# Mutating a minibinder against copper resistance protein B

The target is copper resistance protein B from an unclassified Psychrobacter, possibly a single domain of it.

Target sequence: METDARAYLYTDGQLRLDLGAEYEWRLDQHWVVIPEVGLTAFSKDDHDNGITKGFNEMETEVRLTYETFSRQLAPYVGVSYETALGKARGQRRQENESVDSSSLTAGVKFWF

Starting binder: GKMVELEIRNAEGLPYMSQESFDRLIAFVVDMAKNNKEPYVESKIPVIIDGKPKEATVTSEYEANEEGEYQYFRIDL

Predicted structure:
């Protein structure tokens, strides 16, 4: 399992923290299933930009990847789900915005 | 070496995108992959999906270090 943490400091003194985890579930030499989860948190409210202090958002994705024999090409498809957390849920409702959403993703990786 | 990744978000729209719009998006990404060395660029590209005009956002990221180059494009439909 791979984990990551990144921090961003904005010019107005806002601090953003991104936490993530993912796992490569190799079914065989070609097929790989990759569940992933991410969390976003902010140090200050910024209501003009739709930000509330604390944990704001969770995102999760399950990706199905096909690694070609040469590993020069790996197309994938996935399903993602995003939801506001904590105070951010209330703020989205007040602004008449969805508190969550899901979508399809598709992509490809190339190595040279 | 180099790794290039292209990701499409909200891919539900792809089957309904006009061929012209798809070709325009791909041409833009190919051009950026060849010429762009900026670490982060966001561009808005007009597209037609299900006969209606929309705006796709293309985000590109570029990173180079002693181990190689990584280029990532995200298209938000």
């Amino acid at each position: 399992m791979e984990t990551d943490a990144r921090a961003y400091l904005y010019t107005d003194g806002q601090l953003r923290l991104d936490l993530g985890a993912e796992y490569e579930w190799r079914l065989d030499q070609h097929w790989v299933v990759i569940p992933e989860v991410g969390l976003t948190a902010f140090s200050k409210d910024d209501h003009d930009n739709g930000i509330t202090k604390g944990f704001n958002e969770m995102e999760t994705e399950v990706r199905l990847t096909y690694e070609t024999f040469s590993r020069q090409l790996a197309p994938y498809v996935g399903v993602s789900y995003e939801t506001a957390l904590g105070k951010a849920r209330g703020q989205r409702r007040q602004e008449n915005e969805s508190v969550d959403s899901s979508s399809l993703t598709a992509g490809v990786k190339f190595w040279f | 070496g180099k790794m290039v990744e292209l990701e499409i978000r909200n891919a539900e729209g792809l089957p309904y995108m006009s061929q012209e719009s798809f070709d325009r998006l791909i041409a833009f990404v190919v051009d950026m992959a060849k010429n762009n060395k900026e670490p982060y660029v966001e561009s808005k590209i007009p597209v037609i999906i299900d006969g209606k005009p929309k705006e796709a956002t293309v985000t590109s990221e570029y990173e180079a270090n002693e181990e190689g180059e990584y280029q990532y494009f995200r298209i938000d439909l």

Every structure and effect described here was computed, and none rests on a binding measurement.

1. Lys2Leu, Leu6Glu and Arg9Asn, all in the binder's first strand, lowered predicted affinity sharply. That strand had paired with the target strand running from Leu104 to Phe112: Lys2 and Leu6 made backbone hydrogen bonds to Phe112 and Val108, and Arg9 rested on Thr105. The variant could not be placed reliably, so the responsible mutation is unknown.

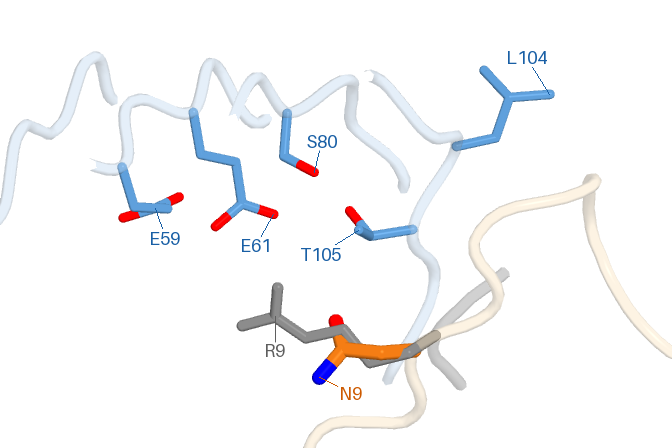
Arg9Asn near target Glu59, Glu61 and Thr105, with the old side chain gray, the new one orange and target residues blue. Each close-up shows one of several predicted models, with close polar atoms joined by dashes; the text counts only contacts that most of the models share.

2. Val4Met and Glu5Val, with Ala11Asp in the following loop, came out behind in the prediction. Met4 added packing on target Phe110, but Val5 gave up glutamate's salt bridge to Arg63 and hydrogen bond to Tyr76, and Asp11 lost the backbone bond to Leu104. These polar losses may have outweighed the extra packing.

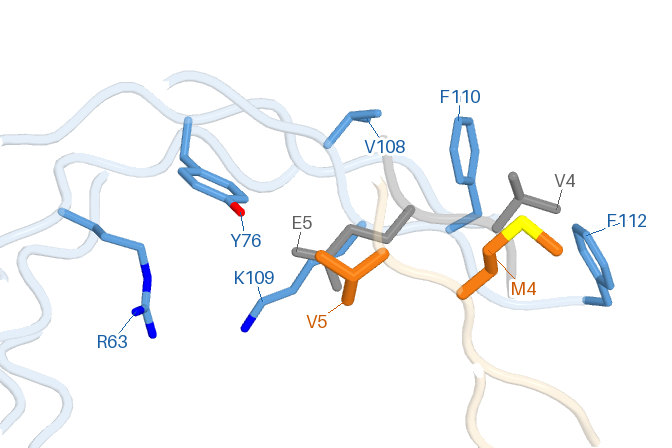
Val4Met and Glu5Val with target Arg63, Tyr76, Phe110 and Phe112.

3. Leu6Val and Asn10Ser were predicted to be advantageous and became the baseline. Both kept their backbone bonds, to target Val108 and Leu104 respectively, though Ser10 no longer lay against Ser103. Binder Ala11 let go of Leu104 and Thr105, while binder Leu14 settled on Leu104 and binder Arg74 formed a salt bridge with Glu82. The benefit may have come from this reseating.

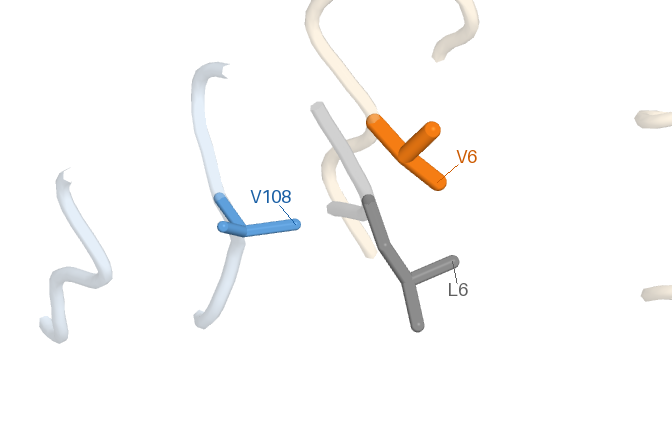
Leu6Val beside target Val108.

4. With Met3Lys and Ala11Asp, predicted affinity decreased. Lys3 still leaned on target Trp111, as methionine had, but brought a positive charge close to Lys109, a plausible source of repulsion. Position 11 only grazed the target's serines before and after.

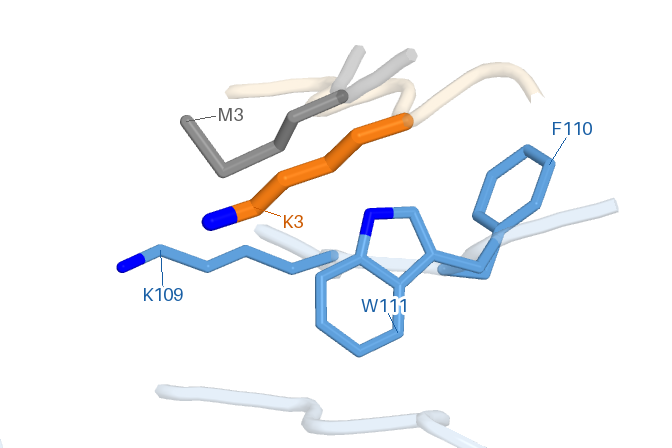
Met3Lys with target Lys109, Phe110 and Trp111.

5. Predicted affinity rose with Glu5Arg and Arg9His, and both were carried forward. Arg5 kept the hydrogen bond to target Tyr76 and traded the Arg63 salt bridge for one with target Glu61, despite now lying near Arg63's like charge. His9 hydrogen-bonded to Ser80, giving up the salt bridges that Arg9 had by then formed with target Glu59 and Glu61. Neither mutation's share was isolated.

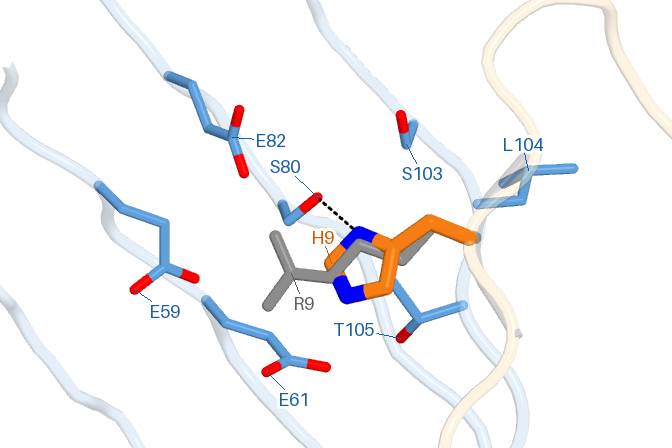
Arg9His among target Glu59, Glu61, Ser80 and Thr105.

6. Lys2Tyr and Glu38Ala were predicted to be tolerated, with no real gain, so the baseline stayed. Tyr2 reproduced lysine's backbone bond and packing with target Phe112, suggesting that neither needs a particular side chain. Loop position 38 had no lasting contact with the target in either form.

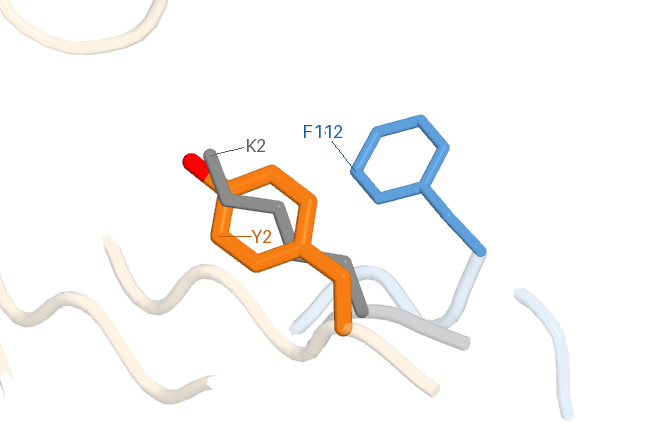
Lys2Tyr next to target Phe112.

7. Lys2Thr and Val6Ile left predicted affinity essentially unchanged and were not kept. Thr2 held the same contacts with target Phe112, and Ile6 the backbone bond to Val108. Both side chains are β-branched, which generally suits a strand.

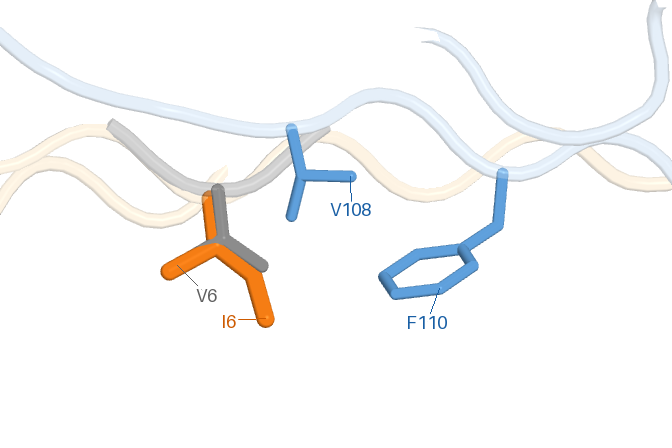
Val6Ile with target Val108 and Phe110.

8. Glu7Val and Ala11Gln came out far behind in the prediction. Glu7, midway along the first strand, had hydrogen-bonded to target Tyr76; valine packed on Tyr76, Thr105 and Gly107 but could not make that bond. The binder's Glu61 also lost its salt bridge to target Arg6. Since Gln11, like alanine, merely brushed the target, position 7 is the likelier cause.

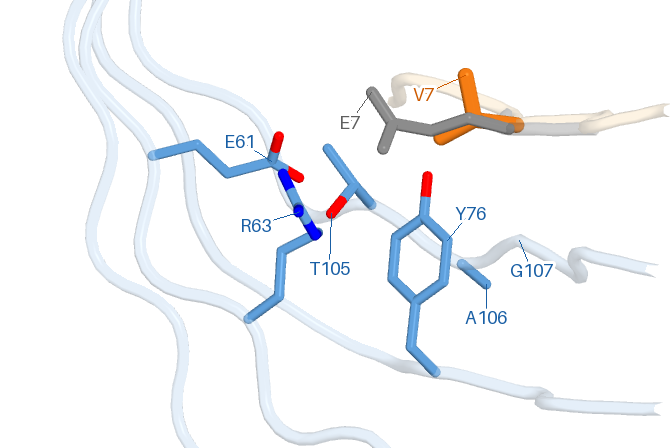
Glu7Val with target Tyr76, Thr105 and Gly107.

9. Val6Leu, His9Arg and Ile26Met increased predicted affinity and formed the new baseline. Leu6 kept the backbone bond to target Val108, and position 26, in the first helix, had no persistent target contact before or after. Arg9 exchanged histidine's Ser80 hydrogen bond for salt bridges with target Glu59, Glu61 and Glu82. A long cation suits that acidic patch and probably helped, although binder Asp76 now lay near Glu82 too. The gain in round 5 may therefore have owed more to Arg5 than to His9.

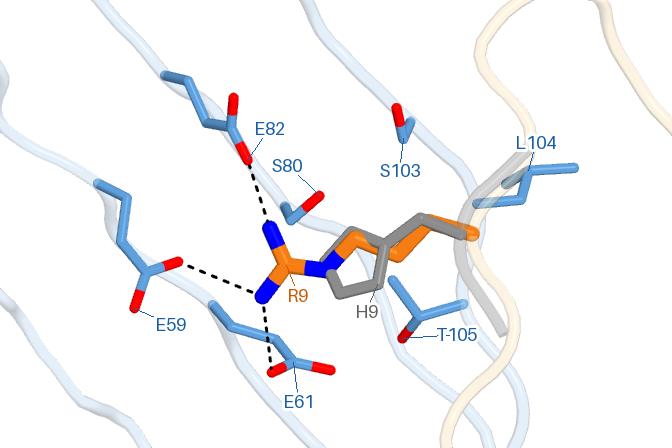
His9Arg with target Glu59, Glu61, Ser80 and Glu82.

10. Met3Lys with Leu6Trp was predicted to be damaging. Lys3 stayed on target Trp111 but lost methionine's packing against Lys109. Trp6 added contacts with Gly107 and Val108, yet binder Arg5 lost its salt bridge to target Glu61, and binder Tyr40 came away from Tyr8 and Arg16. The bulky indole may have shifted the binder, though Lys3 had also featured in an earlier decline.

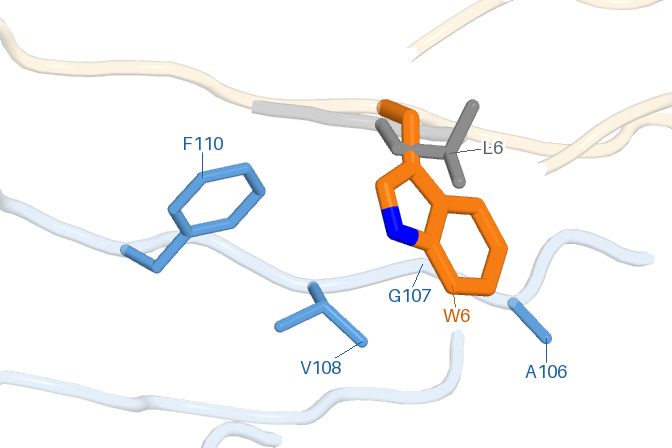
Leu6Trp with target Gly107, Val108 and Phe110.

11. Ala11Ile and Glu61Gln finished level with the baseline in the prediction and were set aside. Ile11 gained a backbone bond to target Leu104 and packed along Leu104, Thr105 and Ala106, while binder Leu14 left Leu104. In the binder's third strand, Gln61 gave up the salt bridge to target Arg6 but also removed a like charge near Asp18. Gains and losses may have cancelled.

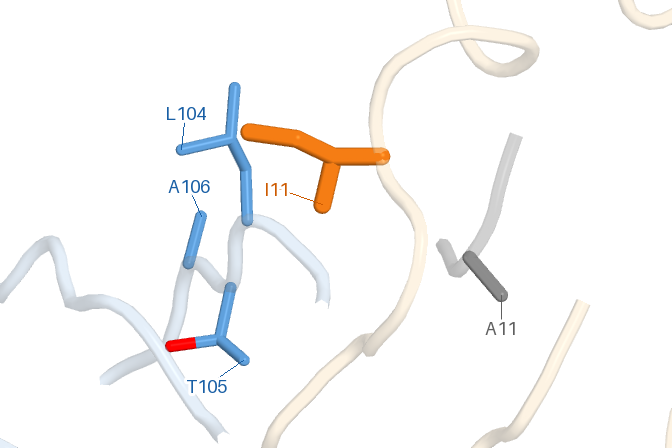
Ala11Ile with target Leu104, Thr105 and Ala106, the old binder laid onto the new pose.

12. Predicted affinity fell steeply with Glu7Phe and Ile8Leu. Glu7 had supplied a hydrogen bond to target Tyr76, and Ile8 a backbone bond to Ala106. No dependable pose emerged, but phenylalanine could not have replaced the carboxylate's bond, and leucine favors strands less than isoleucine does.

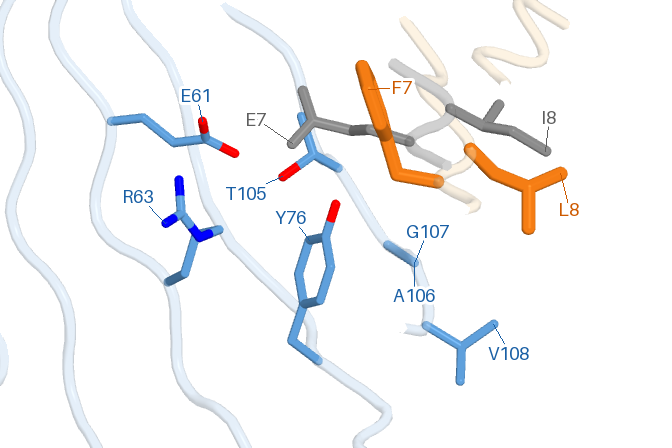
Glu7Phe and Ile8Leu with target Tyr76, Thr105 and Ala106.

13. Glu7Asp and Tyr40Phe came out behind the baseline in the prediction. Asp7 kept the hydrogen bond to target Tyr76 but, being shorter, no longer packed on Tyr76 or Thr105. Phe40, in the second strand, stayed on target Tyr8 and lost Arg16. Either trimmed side chain could account for the decline.

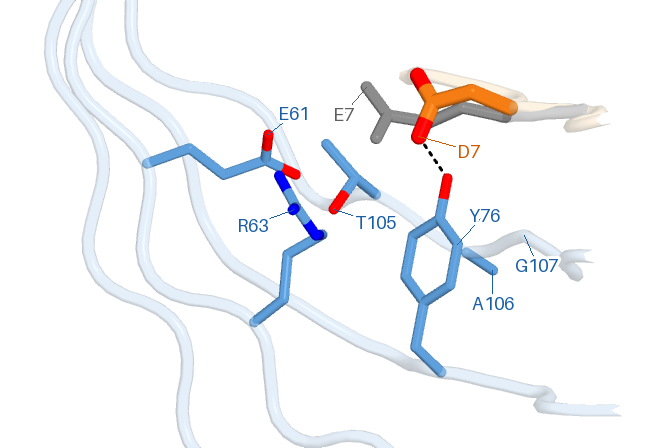
Glu7Asp with target Glu61, Tyr76 and Thr105.

14. Pairing Glu7Asp with Glu61Gln caused a large decrease in predicted affinity. Asp7 bonded to and packed on target Tyr76 but again missed Thr105, while binder Gln61 swapped the Arg6 salt bridge for a hydrogen bond to Tyr8. Gln61 had been tolerated alongside Ile11, so suspicion falls on Asp7, though these modest contact changes do not fully explain so large a drop.

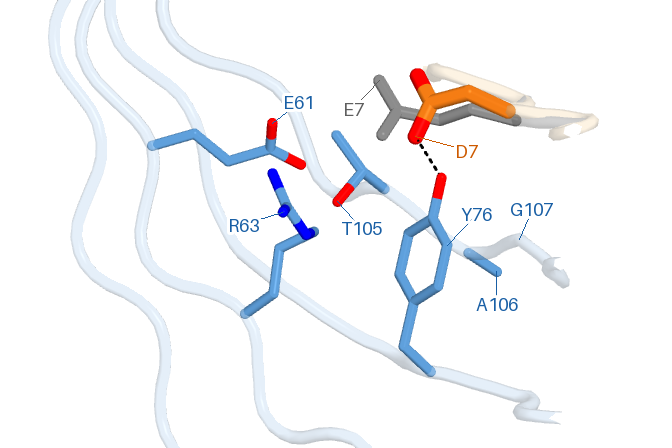
Glu7Asp beside target Tyr76, Thr105 and Gly107.

15. Arg5Leu and Pro39Arg were predicted to be severely damaging. Leu5 merely packed on target Tyr76, losing the hydrogen bond to it, the salt bridge to target Glu61 and the contact with Lys109. Arg39, in a loop, kept proline's packing on Tyr8 and added a hydrogen bond to the backbone of target Ala7. Together with Val5 earlier, this suggests that position 5 needs a polar tip.

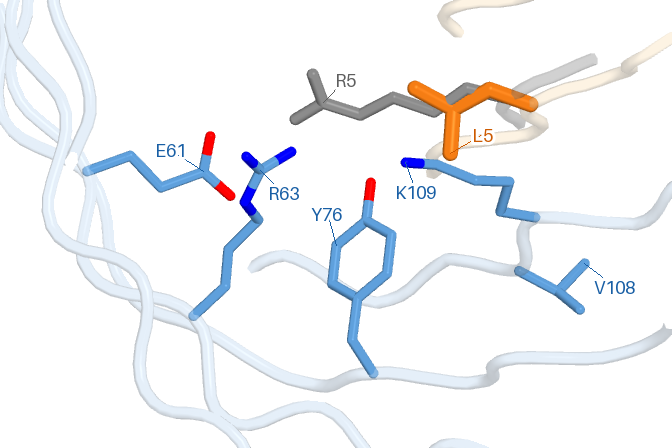
Arg5Leu with target Glu61, Arg63, Tyr76 and Lys109.

16. Lys2Val, Glu7Phe and Tyr40Glu put the variant far behind in the prediction. The model offered no trustworthy placement. Position 2 had accepted other residues, so the likelier causes were losing Glu7's bond to target Tyr76 and the Tyr40 ring that had rested on Tyr8 and Arg16.

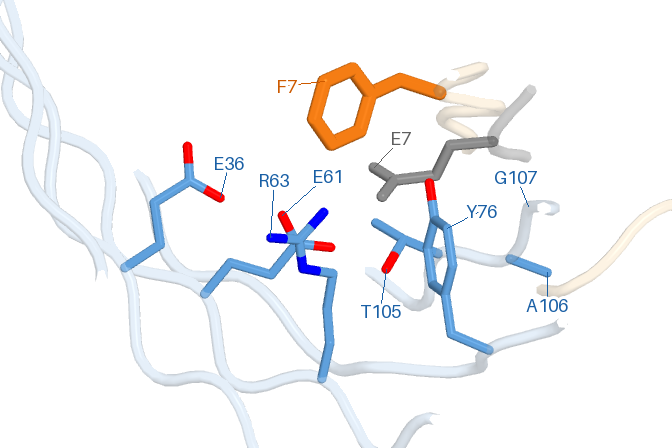
Glu7Phe with target Glu61, Arg63, Tyr76 and Thr105.

17. With Val4Pro and Arg74Met, predicted affinity fell sharply. Val4 had bonded to the backbone of target Phe110, and Arg74, in the fourth strand, had formed a salt bridge with Glu82. Proline has no amide hydrogen for strand pairing and methionine has no charge, but with the pose unresolved, either explanation remains an inference.

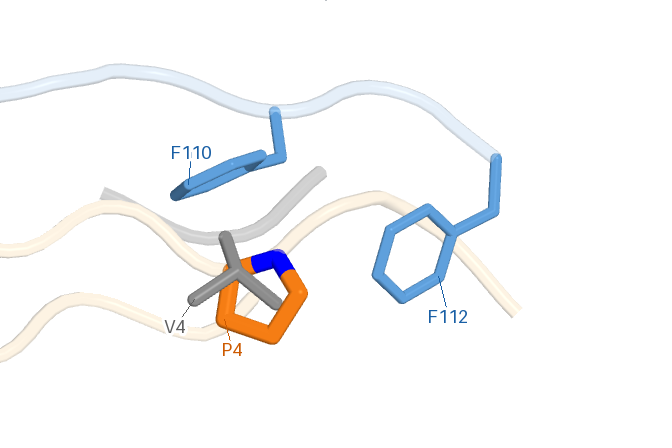
Val4Pro with target Phe110 and Phe112, the variant laid onto the earlier design's pose.

The best design was the baseline from round 9, which came out far ahead of the start in the prediction, with a confidently modelled interface. Its net mutations were Glu5Arg, Asn10Ser and Ile26Met.

Final binder: GKMVRLEIRSAEGLPYMSQESFDRLMAFVVDMAKNNKEPYVESKIPVIIDGKPKEATVTSEYEANEEGEYQYFRIDL

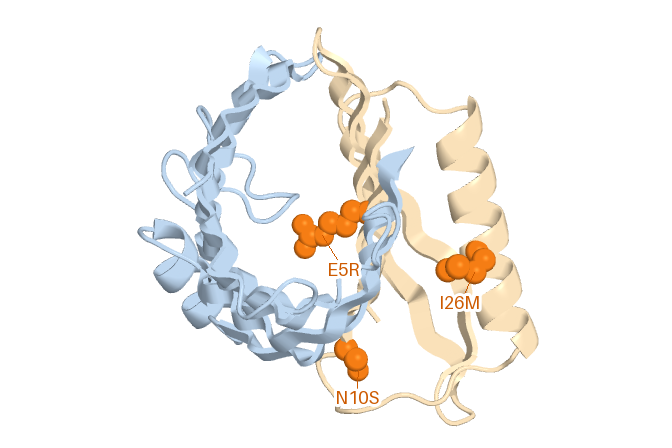
The final complex, with the target pale blue, the binder pale orange and side chains that differ from the start as orange spheres.

The predictions favor a binder that extends the target's sheet, with positions 2, 4, 6, 8 and 10 bonding to the backbones of Phe112, Phe110, Val108, Ala106 and Leu104. Position 2 accepted varied side chains, and position 6 a medium aliphatic one. Between these, the predictions favor methionine at 3 against target Lys109 and Trp111, arginine at 5 for target Glu61 and Tyr76, glutamate at 7 for Tyr76 and Thr105, and arginine at 9 for the acidic patch. Binder Tyr40, on Tyr8 and Arg16, and binder Arg74, paired with Glu82, appear worth keeping.

Because mutations always came in groups, the cautions are inferred: the predictions disfavor proline in the pairing strand, lysine at 3, aliphatic residues at 5, charge or great bulk at 6, aspartate at 11 and, most consistently, replacing Glu7 with a shorter or nonpolar side chain.